# Fitting a minibinder to phosphoenolpyruvate--glycerone phosphotransferase

The binder covers a stretch of helices and neighbouring loops on phosphoenolpyruvate--glycerone phosphotransferase, where exposed hydrophobic side chains lie among polar and charged ones. This 94-residue minibinder meets that surface mainly with its β-strands. All structures and binding outcomes here are computer predictions, not measurements.

Target: MDTGDSTVGIVLVSHSRKLAEGLRDLVAQLGSAGGRVFCAGGTDDDGIGTSYDRVSEAVAAADAGAGVVVLPDIGSAVLTARMVLEDLDRADALVVDAPFVEGAVAAAVTAATGGALSAVAEAAREARGQPKFPS

Starting binder: NNNLKGKHLELLDQFEYFINKGGNVLVILSIILARRKKTGEYFLTVMIEIIQQGKPWEKYEFTIPVESEEEGEEVAEEIAEEVEELAEELAEEQ

Each variant is built on the reference, the best design so far, and compared with it. Mutations are always in the binder.

## The strands across the target's face

Problem: The binder's F18, on strand 1, rests against target H15 and I48, while its S30, on strand 2, hydrogen-bonds to the backbone of target S76. Is F18D+S30V predicted to bind more tightly than the reference?

Solution: No, predicted binding is weaker, and no reliable pose emerges. Losing either the aromatic cover or the hydroxyl could be responsible.

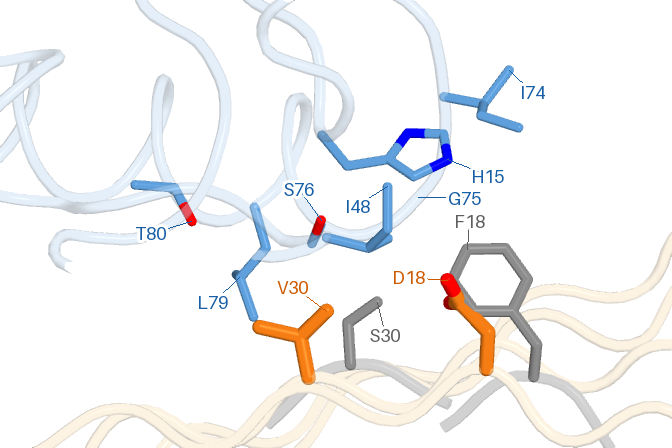
F18D+S30V near target H15, I48 and S76, with old side chains in gray, new ones in orange and target residues in blue. In every panel, a dashed line is a polar contact in that particular model; some don't hold up in repeat predictions, and the text doesn't count them.

Problem: Binder I32, on strand 2, lies against target L79, T80 and M83. Which way does I32L move predicted binding?

Solution: Neither way. Leucine keeps L79 and M83 but leaves T80, as does the hydrogen bond from binder Q14. Either branched side chain seems adequate, and the reference stands.

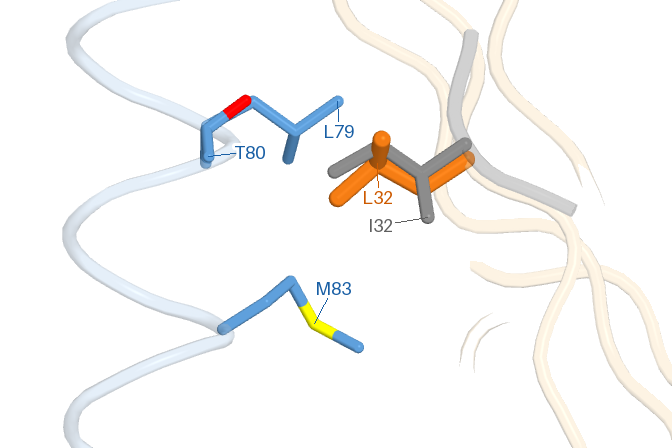
I32L beside target L79, T80 and M83.

Problem: Binder R36, on strand 2, grazes target E86, and binder E61, on strand 4, forms a salt bridge with target R82. True or false: R36Y+E61Q impairs modelled recognition?

Solution: False; it holds steady, and the pair is not kept. Y36 finds no lasting partner, but Q61 hydrogen-bonds to R82 and binder S30 gains target L79. A neutral polar partner may be enough for R82.

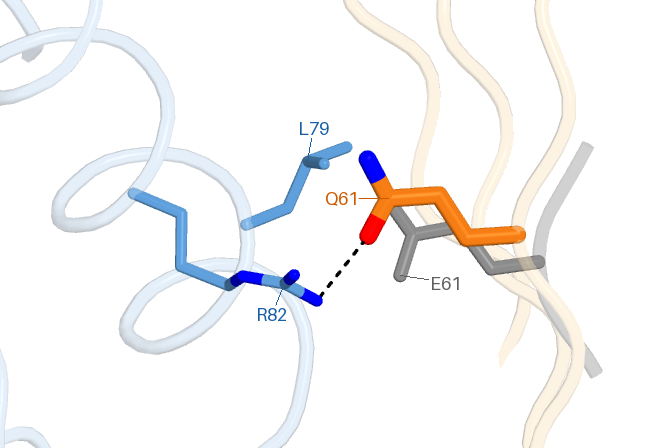
E61Q beside target L79 and R82.

## Strand 1 and the N-terminal loop

Problem: Binder L9 meets target D87 through packing and a backbone hydrogen bond, and binder E16 hydrogen-bonds to target H15 and S76. Should we expect L9K+E16I to bind more tightly?

Solution: No; expected binding is weaker, without a dependable pose. Isoleucine cannot reproduce glutamate's hydrogen bonds, a plausible cause, though L9K may share the blame.

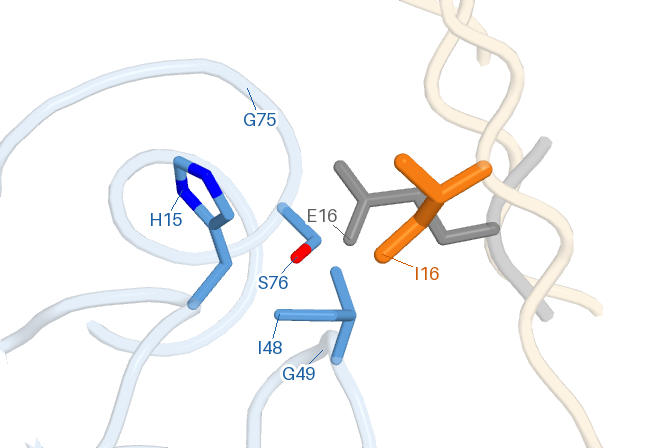
E16I near target H15 and S76.

Problem: Binder L11 leans on target Y52. In which direction does L11F shift computed binding?

Solution: Upward, and it becomes the reference. F11 still meets Y52, probably offering that ring a broader, flatter surface. The binder's loop also gains a backbone hydrogen bond from K7 to target D87, and contact between H8 and target D89.

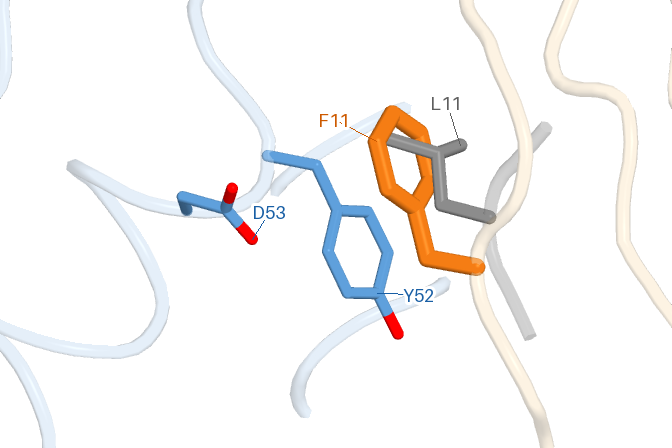
L11F beside target Y52 and D53.

Problem: Binder G6, in that loop, only brushes target D87 and L88, while binder E49, on strand 3, hydrogen-bonds to the backbone of target G75. Is it true that G6Y+E49T harms predicted recognition?

Solution: True. Y6 reaches target Y52 and D53, and binder K5 pairs with target E57, but the loop contacts just gained at D87 and D89 disappear. T49, likely too short, loses G75. The new contacts apparently cannot repay these losses.

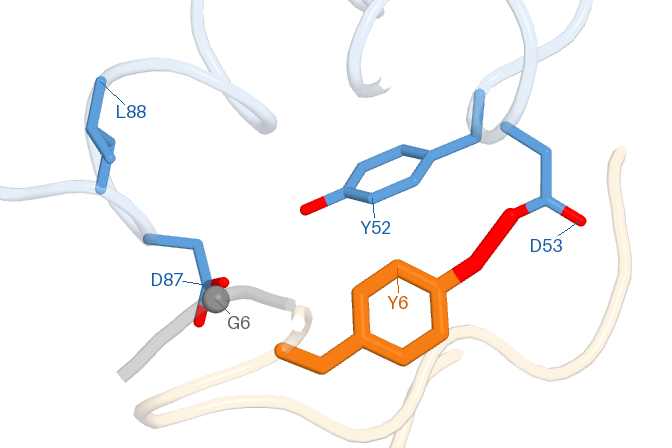
G6Y among target Y52, D53, D87 and L88.

Problem: Binder N3 skims target R90, and binder F11 sits against target Y52. Does N3V+F11E bind more tightly in the model?

Solution: No, modelled binding is far weaker, with no trustworthy pose. Since N3 contributes little contact, the likelier cause is a carboxylate replacing the ring beside Y52, near the target's acidic D53.

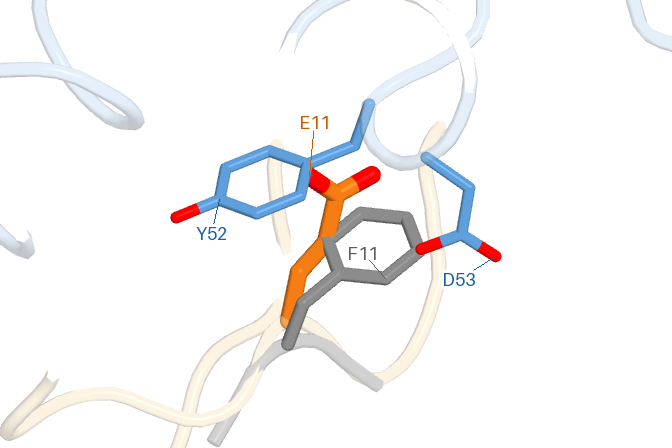
F11E, laid onto the earlier design's pose, beside target Y52 and D53.

Problem: Binder L4, in the loop, touches target E57 and A60. Does L4E send predicted binding up or down?

Solution: Neither, so leucine stays. E4 makes no persistent contact, which suggests that this peripheral packing is worth little.

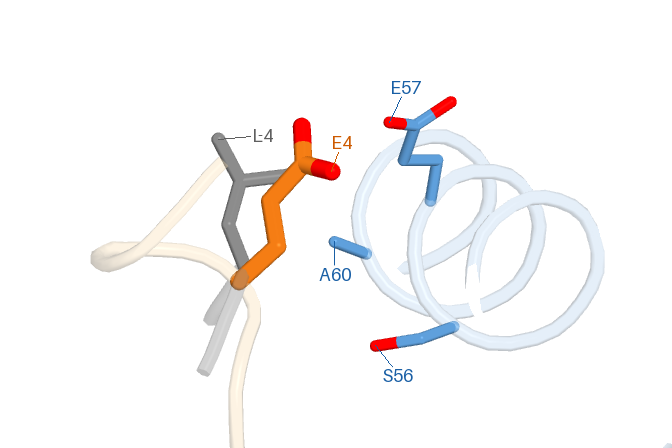
L4E near target S56, E57 and A60.

## The middle of the sheet

Problem: Binder Q14, on strand 1, hydrogen-bonds to target T80 and the backbone of T50 and Y52. Binder M47, on strand 3, covers target G75 and L79. Would Q14I+M47R impair predicted recognition?

Solution: No, it improves, and both mutations are carried forward. I14 only grazes target T50, S76 and T80, while R47 lies along V78 and L79 despite the like charge of target R82 nearby. Binder L9 gains target M83 and E86. Added packing may outweigh the lost hydrogen bonds, but neither mutation can be credited alone.

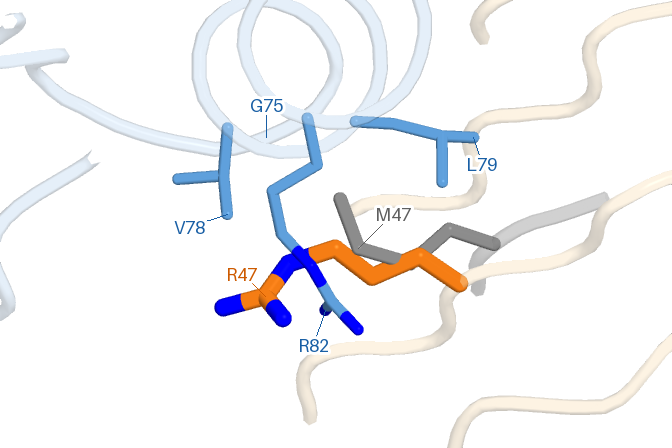
M47R among target G75, V78, L79 and R82.

Problem: Binder F11 still rests on target Y52. Is the reversion F11L expected to tighten binding?

Solution: No; it is expected to weaken. Leucine still reaches Y52, but binder L4 leaves target A60 and binder I32 leaves target T80. The larger ring seems to seat the surrounding interface better.

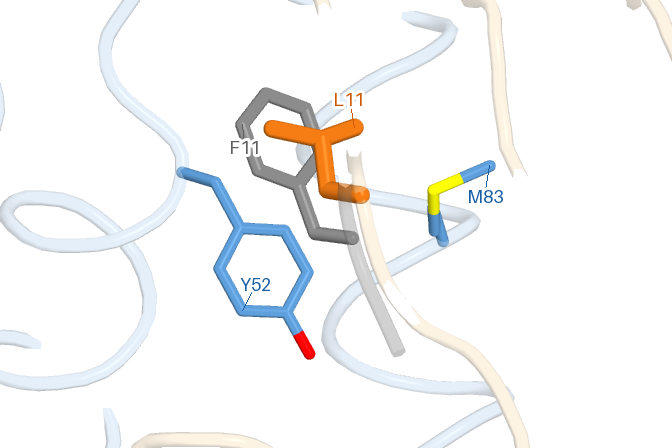
F11L near target Y52 and M83.

Problem: Binder E16 hydrogen-bonds to target H15 and S76, and binder S30 to the S76 backbone. Where does E16F+S30V take computed binding?

Solution: Sharply downward, leaving no credible pose. Both replacements are nonpolar, so the target's polar groups here probably go unsatisfied. Neither position is tested alone.

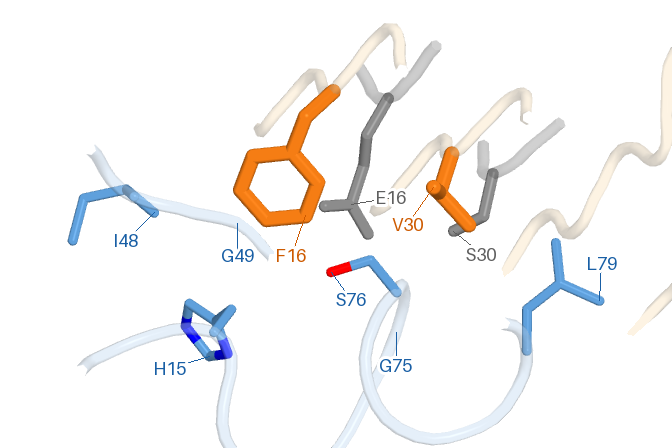
E16F+S30V around target H15, G75 and S76.

Problem: Binder F11 contacts target Y52, and binder E61 pairs with target R82. True or false: F11T+E61Q damages modelled recognition?

Solution: True, and severely; the model finds no convincing pose. Because E61Q was tolerated alongside R36Y, suspicion falls on threonine, which is small and polar for a partner of Y52.

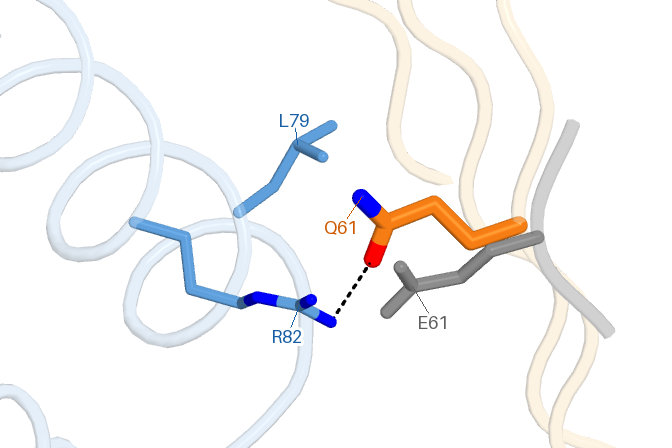
E61Q near target L79 and R82.

## The rim and strands 2 to 4

Problem: Binder N3 makes only glancing contact with target D63 and R90. Is N3A predicted to bind more tightly?

Solution: No, predicted binding is essentially unchanged, and the reference stays. Alanine has no regular contact, so this end of the loop seems to matter little.

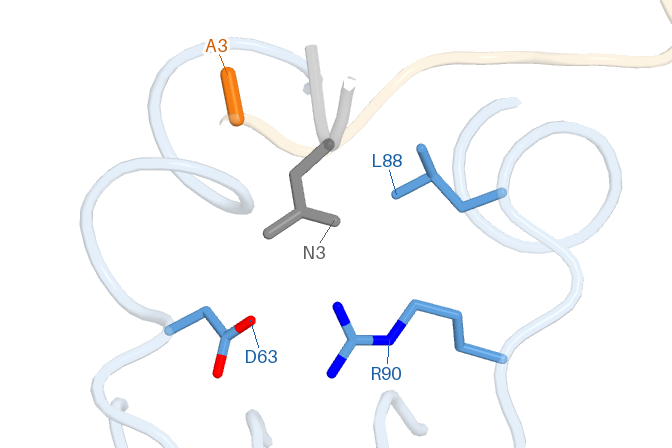
N3A near target D63, L88 and R90.

Problem: On strand 3, binder T45 touches target L79, while binder Q52 has no stable partner. Which way does T45D+Q52R move expected binding?

Solution: Upward, giving a new reference. D45 meets target M83, though near the like charge of target E86, and R52 stays off the target. Binder I14 gains target S76, and binder W57 gains target I74. This indirect packing may help, but the mutated residues' own contacts do not explain the gain.

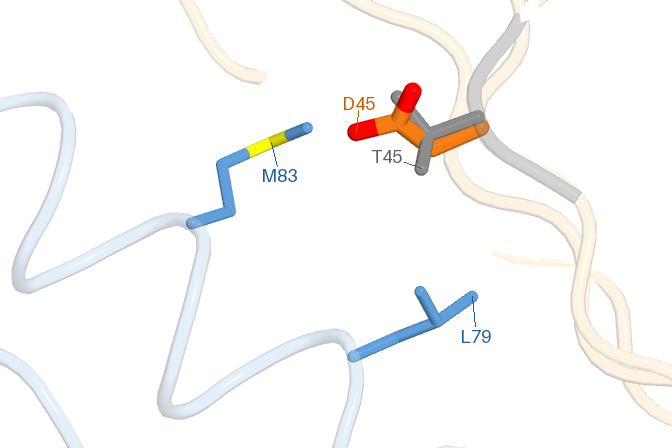
T45D beside target L79 and M83.

Problem: Binder F43, on strand 3, lies against target M83. Is it true that F43Y impairs computed recognition?

Solution: Not true; it improves, and the mutation is kept. Y43 has no consistent target contact, but binder F11 now reaches M83, and binder D45 is no longer close to target E86. The benefit presumably comes from this rearrangement.

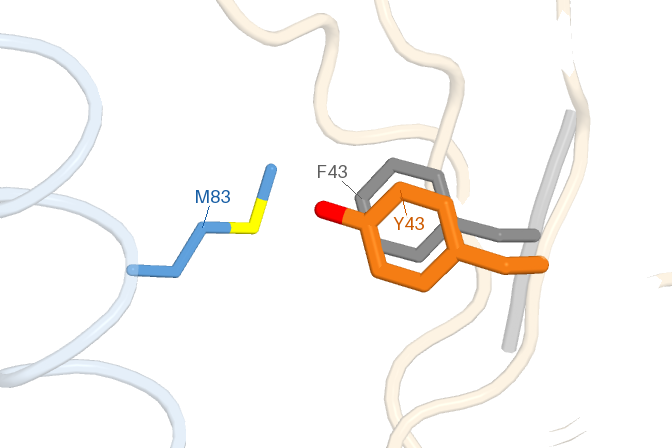
F43Y beside target M83.

Problem: Binder I32 contacts target L79, T80 and M83, whereas binder K59, on strand 4, has no lasting contact. Does I32L+K59V bind more tightly in the model?

Solution: Yes, modelled binding is tighter, and both are kept. L32 holds L79 and M83, and V59 stays clear of the target. Binder L4 regains target A60, while binder I14 trades target S76 for T50. I32L alone was neutral earlier, so valine's preference for β-strands or the changed surroundings may account for the difference.

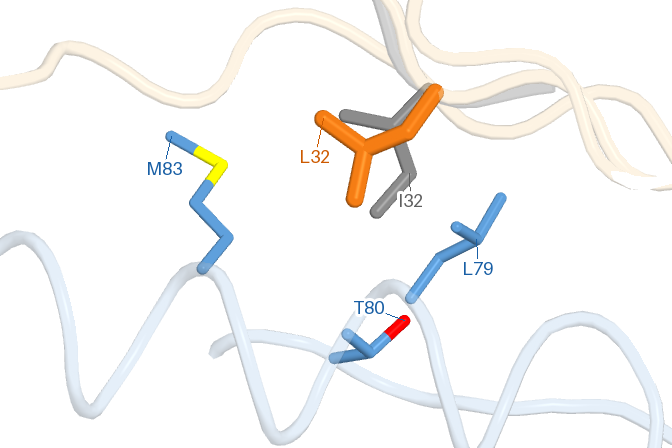
I32L among target L79, T80 and M83.

## What the target asks of a binder

That last variant is the best overall, with a confident pose and far better predicted binding than the start. It carries L11F+Q14I+I32L+F43Y+T45D+M47R+Q52R+K59V.

Final binder: NNNLKGKHLEFLDIFEYFINKGGNVLVILSILLARRKKTGEYYLDVRIEIIRQGKPWEVYEFTIPVESEEEGEEVAEEIAEEVEELAEELAEEQ

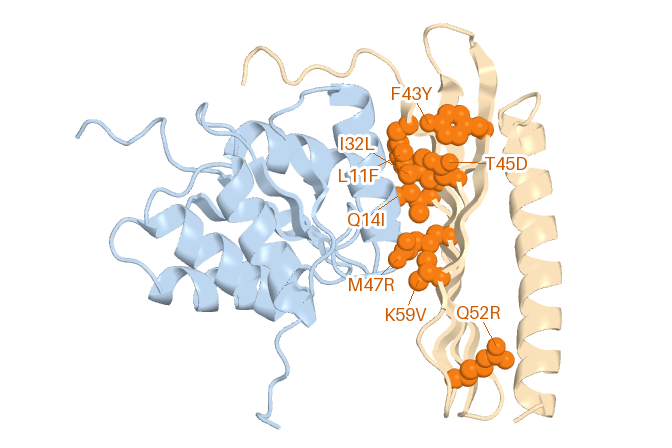
The final complex, with the target in pale blue, the binder in pale orange and side chains that differ from the start as orange spheres.

The predictions favor an aromatic ring at binder position 11, against target Y52 and M83; phenylalanine beats leucine in both comparisons. They favor covering target V78, L79 and M83 with nonpolar surface, supplied by binder L9, a branched residue at 32 and the long stem of R47.

Around target H15, G75 and S76, they favor keeping the hydrogen-bonding side chains of binder E16, S30 and E49, although the evidence comes from paired mutations. Binder residues 7 to 9 hold target D87 through backbone hydrogen bonds, and target R82 appears to accept glutamate or glutamine at binder position 61. Binder positions 3 and 4 look forgiving.

The changes to avoid, on these predictions, are small polar or acidic residues at binder position 11, nonpolar ones at 16 and 30, and new loop contacts that come at the expense of those with target D87 and D89.